Q: The target is an Lrp/AsnC family transcriptional regulator from Actinomycetes, or one domain of it: MSVDDIDRAILEVLREDARVSMTSLAEAVHISRAGAHARVKRLVDSGVIVNFTVQTDPVRAGAHASAYVTLQIDQTGWKEIRSTLGAIEEVEHIALVGGEFDVLLLVRADDNSHLRRVVLEGIQKIPWVRSSRTILIFEDFPGGVPEE

The starting design is a 94-residue minibinder: GGARFVFRTVVIWRDEDGDRWFLIPDLLEGEATVASVREPGEEMSIEEFVERIESEEDLEEIRERLEELEEEYADEDGSEEPRELIAEALAVIR

In silico complex, binder last:
């Protein structure tokens, strides 16, 4: 199912403020309230909208160590990546990549000691993980800066 | 600037009980340690690890693996410091 121009406008409004009322959303994209509701439901049901969540400042939220972690894995692990790596609380994002490594993780931890434990005790113990590399993030920002 | 605080883990040996051992070249500490998958928080020095290895055949296997890593890192940008730590580990084994 393709996302049309009205759907894209809905997504843009929701990216700026997901708490917008259905009435305000409909007004912003120039359709009826019923139409907006149906479109949002379809975007959720189809998986275009995965969930509604909050974006935080990691340091202000208590995560004083952040890192990208790259993994090289055995081919036997490919189908277990989502369930195994996705179960690690400190892993915020998982990317399956091509090239010199297979997986890229974004990890948020309380401090460097906690980060080291996540890598050694959470990730490297997984049977199909052959190696990991940790690149510390000194500071990061959300992409797709709001229009203001 | 631009120095990144980086540590790595890489499997270097599987023992007779099936446990996997990995090397931790840690640029934050400037040293490499070894731990097993069964006890990943129990890091030891390279010297302590080598003392555990009774079989010359096992030591040769570990040495060959470290030599492979040293070659791999030689061709990889940003792997100079971890490569030096691997070379130090090889010097202990040799």
């Amino acid at each position: 199912m393709s996302v049309d121009d009205i759907d894209r406008a809905i997504l843009e409004v929701l990216r700026e403020d997901a708490r917008v009322s259905m009435t305000s959303l409909a007004e912003a994209v120039h359709i009826s309230r019923a139409g907006a509701h149906a479109r949002v439901k379809r975007l959720v049901d189809s998986g275009v909208i995965v969930n509604f969540t909050v974006q935080t400042d990691p340091v202000r939220a208590g995560a004083h160590a952040s890192a990208y972690v790259t993994l090289q894995i055995d081919q036997t692990g490919w189908k277990e990546i989502r369930s195994t790596l996705g179960a690690i609380e400190e892993v915020e994002h998982i990317a399956l990549v091509g090239g010199e490594f297979d997986v890229l993780l974004l990890v948020r931890a309380d401090d460097n000691s906690h980060l080291r434990r996540v890598v050694l005790e959470g990730i490297q113990k997984i049977p199909w993980v052959r190696s990991s590399r940790t690149i510390l993030i000194f500071e990061d920002f959300p992409g797709g800066v709001p229009e203001e | 600037g631009g120095a990144r605080f980086v540590f790595r883990t890489v499997v270097i040996w599987r023992d007779e009980d099936g446990d996997r051992w990995f090397l931790i070249p840690d640029l934050l500490e400037g040293e490499a340690t070894v731990a097993s998958v069964r006890e990943p928080g129990e890091e030891m020095s390279i010297e302590e690890f080598v003392e555990r290895i009774e079989s010359e055949e096992d030591l040769e296997e570990i040495r060959e693996r470290l030599e492979e890593l040293e070659e791999e890192y030689a061709d990889e940008d940003g792997s100079e410091e971890p490569r030096e730590l691997i070379a130090e580990a090889l010097a202990v084994i040799r």

How does it sit?

A: All structures and effects on binding here are model predictions, with no assay behind them. The binder's first strand pairs with the target's R130–T134 strand through backbone hydrogen bonds. Binder F7, F22 and I24 lie against the target helix carrying R116, V119, L120 and Q124. Binder D26 and E43 form salt bridges with target R116, and E76 with target R133.

Q: What do V11→A, R20→Q and E43→F do in the first trial?

A: Predicted binding is weaker, with no reliable pose. Binder V11 lay against target R130, R20 hydrogen-bonded to the target's K125–P127 backbone, and E43 paired with target R116. Shortening the first two and removing that charge may loosen several holds at once.

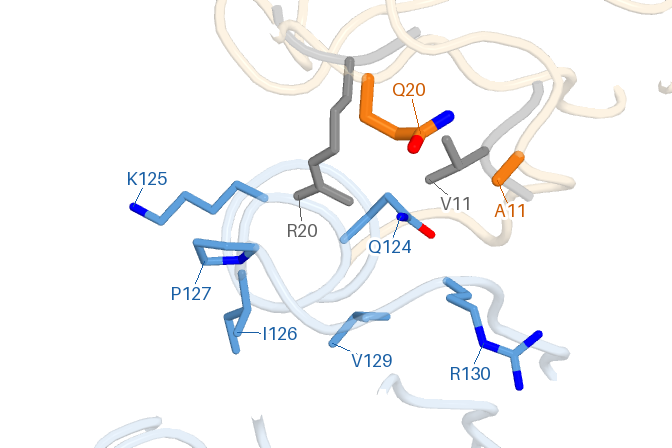
R20→Q and V11→A overlaid on the earlier pose near target P127 and R130, with old side chains gray, new ones orange and target residues blue. The close-ups each come from a single predicted structure, whose polar contacts are dashed; a bond that most other predictions lack is treated as absent in the text.

Q: And F5→I, F7→M and E88→R?

A: They are predicted to weaken binding, leaving the pose uncertain. Binder F5 only grazes the target and E88 has no steady contact, so suspicion falls on replacing F7's ring, which lay against target R116, V119 and T134.

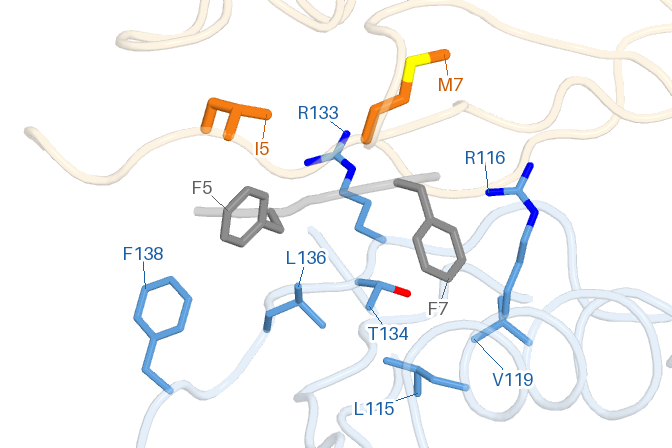
F7→M and F5→I overlaid on the earlier pose near target V119 and T134.

Q: What about F7→L with I86→A?

A: Predicted binding weakens, and no dependable pose emerges. Leucine keeps binder position 7 hydrophobic but smaller, while I86, in the third helix, has no steady target contact. Neither can be blamed separately.

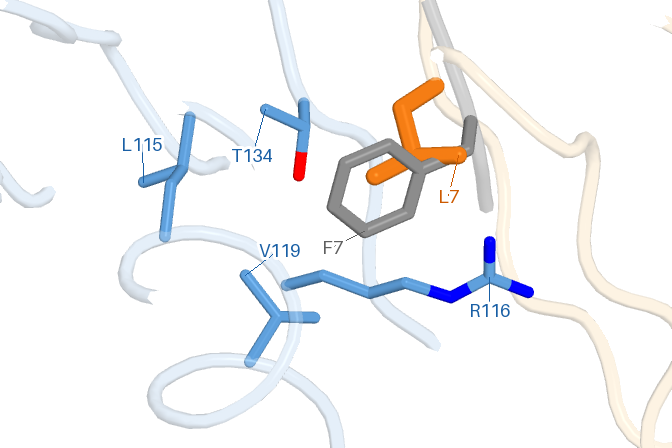
F7→L near target R116 and V119.

Q: Next, F5→I, F7→G and T9→S?

A: Binding is predicted to be weaker, without a clear pose. Glycine removes binder F7's packing and tends to destabilize strands. Serine retains the hydroxyl that T9 offered target Q124 and S132.

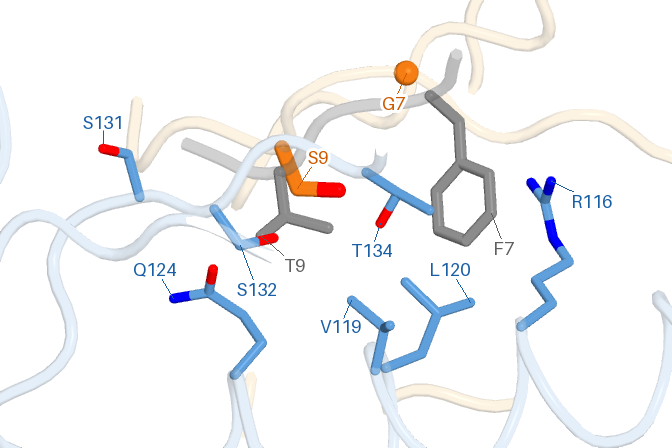
T9→S and F7→G overlaid on the earlier pose near target V119 and Q124.

Q: How do R4→M, F5→L and F7→Y fare?

A: They give weaker predicted binding and an unresolved pose. Binder loop residues R4 and F5 only brush the target. Tyrosine adds a polar hydroxyl that may suit the surface around target V119 poorly.

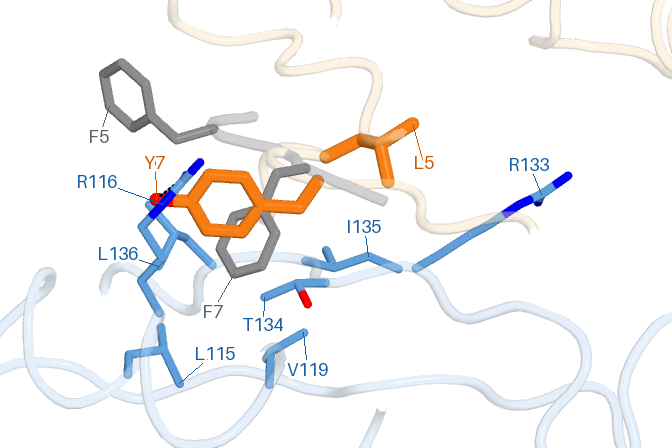
F7→Y and F5→L near target V119 and I135.

Q: And A3→V, D26→E and E76→K?

A: Predicted binding is weaker, and the placement unreliable. Binder A3 had no steady contact. D26→E lengthens a partner of target R116, while E76→K turns a partner of target R133 positive, plausibly causing repulsion.

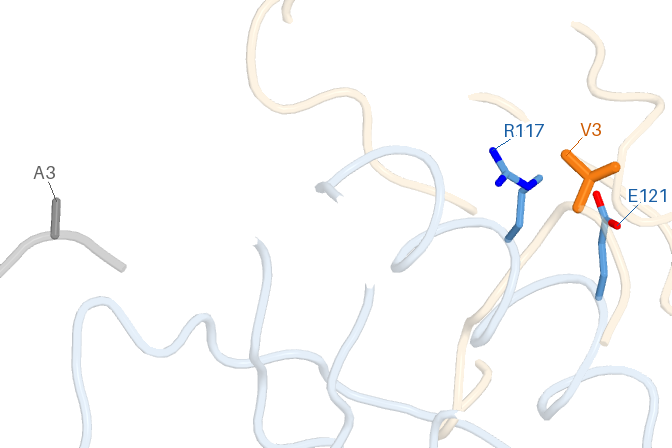
A3→V overlaid on the earlier pose with target R117 and E121.

Q: What follows from R8→F with T9→S?

A: The pair is predicted to weaken binding, with no trustworthy pose. Replacing binder R8 removes a like charge beside target R133, and serine keeps T9's hydroxyl, so the old contacts offer little explanation.

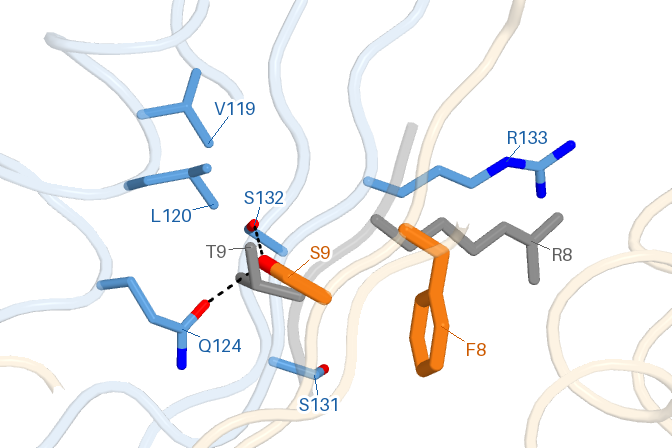
T9→S and R8→F near target Q124 and R133.

Q: What about F7→G, R8→E and T9→S?

A: Predicted binding weakens, leaving no settled pose. Glutamate could attract target R133, but that may not offset losing binder F7's ring against the target helix.

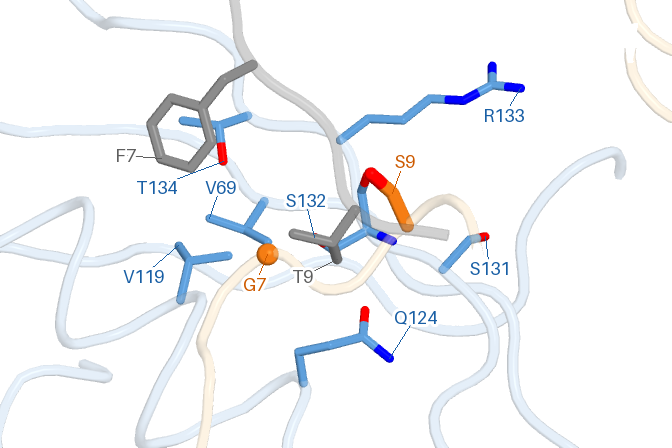
T9→S and F7→G overlaid on the earlier pose near target V119 and S132.

Q: And F22→Y, D26→E and E72→A?

A: Weaker binding is predicted, and the pose is doubtful. Binder F22 rested on target L120 and Q124, D26 paired with target R116, and E72 grazed target R133. An added hydroxyl or longer acid might disturb that fit.

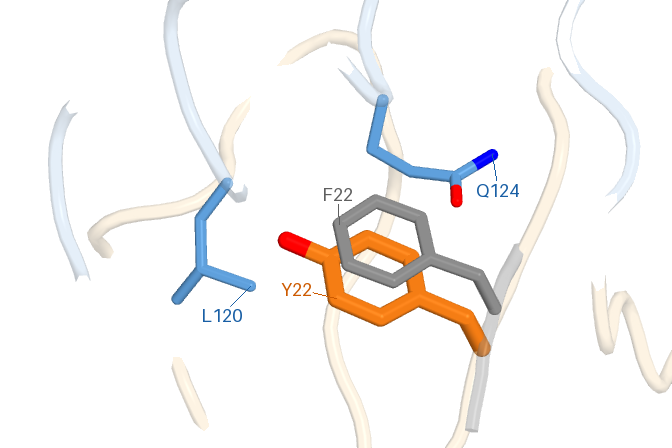
F22→Y overlaid on the earlier pose near target L120 and Q124.

Q: How about T9→G, F22→V and I24→M?

A: These are predicted to weaken binding, without a convincing pose. Glycine cannot make binder T9's side-chain hydrogen bonds, and the other substitutions reshape the second strand's cover over target L120.

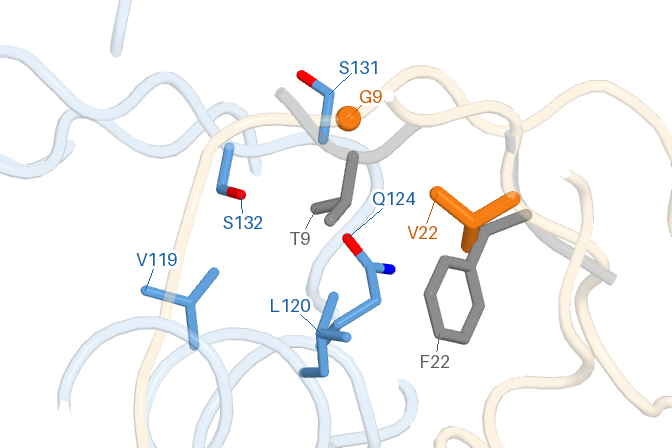
T9→G and F22→V overlaid on the earlier pose near target L120 and Q124.

Q: Next, F7→K, R8→L and F22→A?

A: Predicted binding is weaker, with the placement unresolved. The binder loses two rings from the target helix and gains a positive charge near target R116, probably outweighing any relief beside target R133.

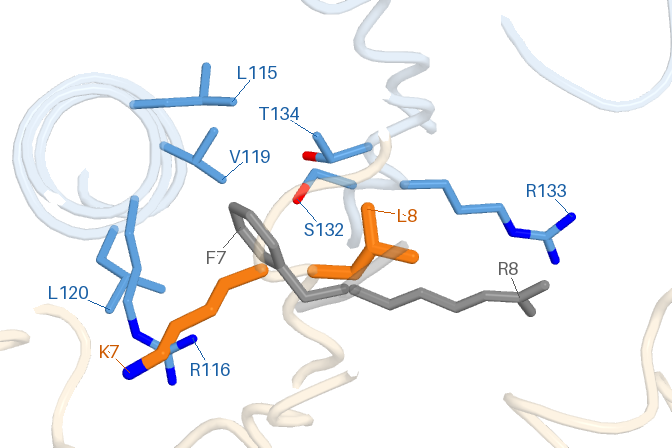
F7→K and R8→L overlaid on the earlier pose near target R116 and R133.

Q: And T9→S, E43→L and Y73→L?

A: Predicted binding falls, and no firm pose appears. Binder Y73 only skimmed target R133, and serine resembles threonine. Losing E43's salt bridge to target R116 is a plausible cause, though not isolated.

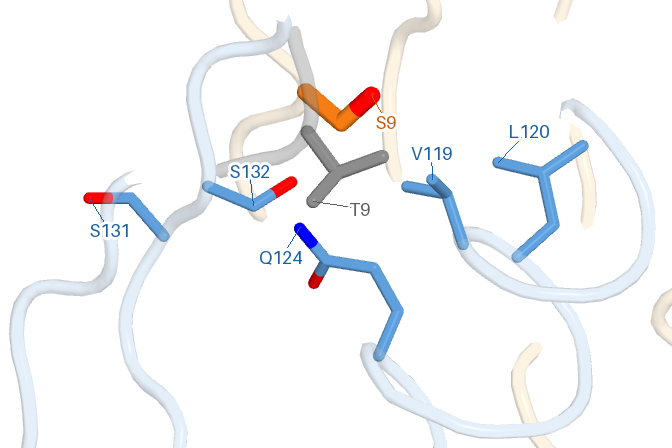
T9→S near target Q124 and S132.

Q: What do F7→L, V37→A and E47→A do?

A: They are predicted to strengthen binding, and become the working design. Binder L7 keeps packing against target R116 and V119, and its backbone bond to target T134. A37 eases away from target K125, position 47 still lacks steady contact, and E43 gains packing on target L120. F7→L fared differently alongside I86→A, so context seems to matter.

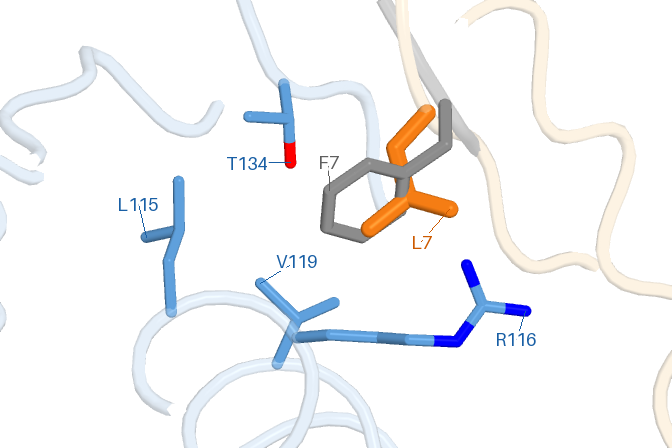
F7→L beside target R116, V119 and T134.

Q: What about F5→I with R8→F?

A: Predicted binding is stronger, and both carry forward. Binder F8 keeps the packing on target R133 without arginine's like charge, a plausible benefit, although R8→F was in an earlier losing pair. I5 retains target R133 but loses T134 and I135, and binder R20 drops a backbone bond to target V129.

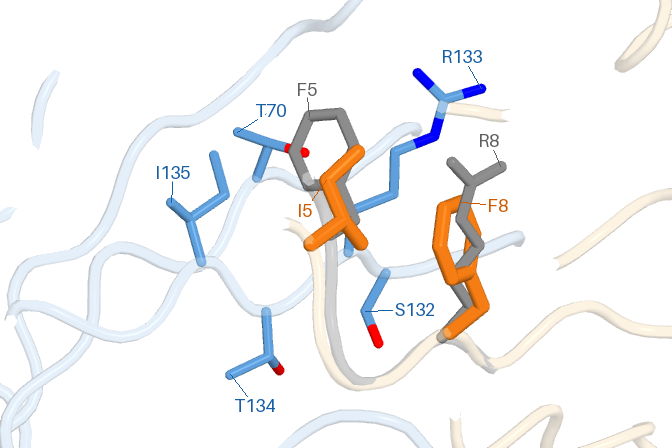
F5→I and R8→F near target R133 and T134.

Q: And T9→S, V10→A and P25→V?

A: Predicted binding is far stronger, making this the working design. Binder S9 still hydrogen-bonds to target Q124 and S132, though its side chain loses S132's backbone, and A10 still touches target S131. Binder L7 gains target L120, R14 pairs with target D74, and I5 leaves target R133. V25 has no steady contact, but replacing proline may regularize the second strand. No substitution earns the credit alone.

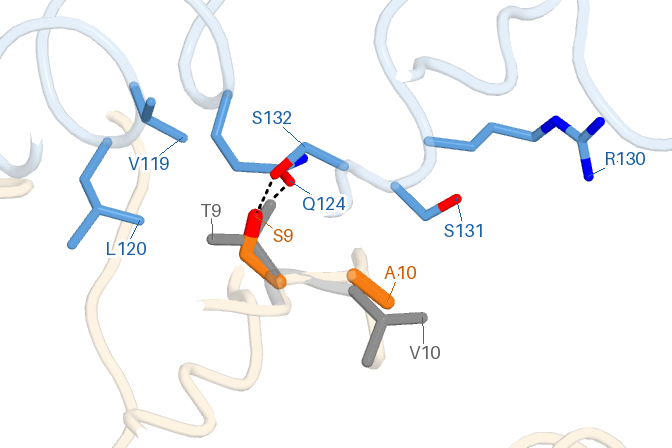
T9→S and V10→A near target Q124, S131 and S132.

Q: How do V6→Y and E72→W fare?

A: They are predicted to weaken binding and are dropped. Binder Y6 adds packing on target L115 and a hydrogen bond to target N112's backbone. However, W72 merely packs on target R133 where E72 had a salt bridge, and binder R14 loses target D74. The added contacts apparently do not compensate.

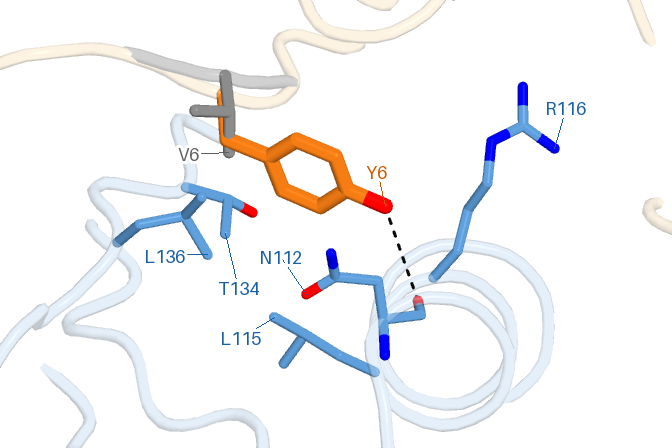
V6→Y near target N112, L115 and L136.

Q: What about A3→Y, R20→M and I24→Y?

A: Predicted binding is far weaker, and the pose shifts. Binder Y3 still touches target I135, but M20 gives up arginine's hydrogen bonds to the target's K125 and I126 backbone and settles on R130. Binder Y24 moves from target L120 to Q124 and K125, L7 also loses L120, and S9 loses its bond to Q124. Lost anchoring and extra bulk may both contribute.

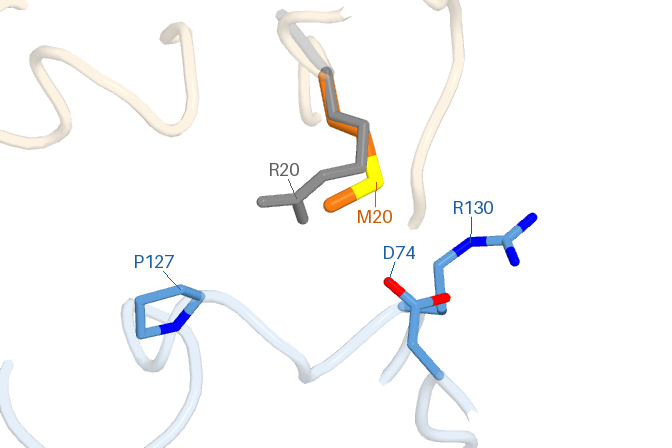
R20→M near target P127 and R130, with the earlier binder overlaid on the new pose.

Q: And R14→E, E70→L and I86→A?

A: These are predicted to strengthen binding and are kept. Binder E14 loses the salt bridge to target D74, positions 70 and 86 have no steady contact before or after, and I5 regains target R133. The contacts do not clearly explain the gain.

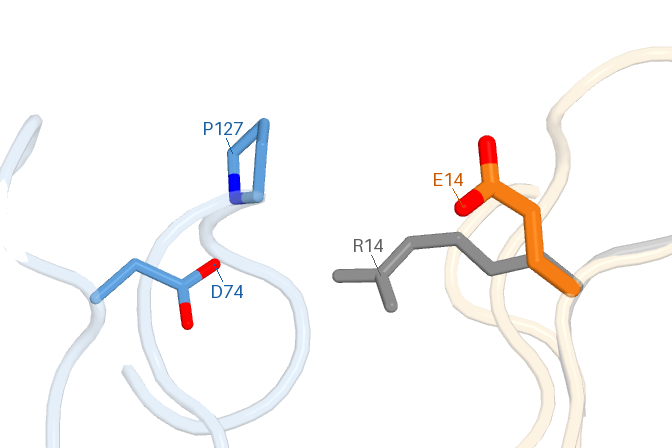
R14→E with target D74 and P127.

Q: Which design is best overall?

A: This last one, with a confident modelled interface and far stronger predicted binding than the start: GGARIVLFSAVIWEDEDGDRWFLIVDLLEGEATVASAREPGEEMSIAEFVERIESEEDLEEIRERLEELLEEYADEDGSEEPRELAAEALAVIR

It carries F5→I, F7→L, R8→F, T9→S, V10→A, R14→E, P25→V, V37→A, E47→A, E70→L and I86→A.

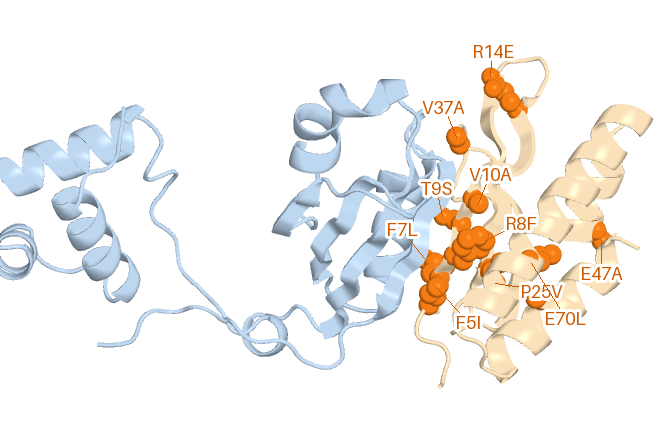
The final complex, target pale blue and binder pale orange, with side chains that differ from the start as orange spheres.

Q: What does this target want from a binder?

A: The predictions favor a strand, binder positions 6–11, paired with target R130–T134. Along it they favor hydrophobic L7 against target V119 and L120, uncharged F8 against target R133, a small hydroxyl at 9 for target Q124 and S132, and a small residue at 10. Hydrophobic binder F22 and I24 cover target Q124 and L120, while R20 reaches target D74 and P127's backbone. Acids at binder 26 and 43 meet target R116, and those at 72 and 76 meet target R133.

They disfavor removing those acids or R20, glycine in the pairing strand, lysine facing the target's arginines, and tyrosine at 24. Since substitutions always came in groups, these preferences are inferences that may depend on the surrounding sequence.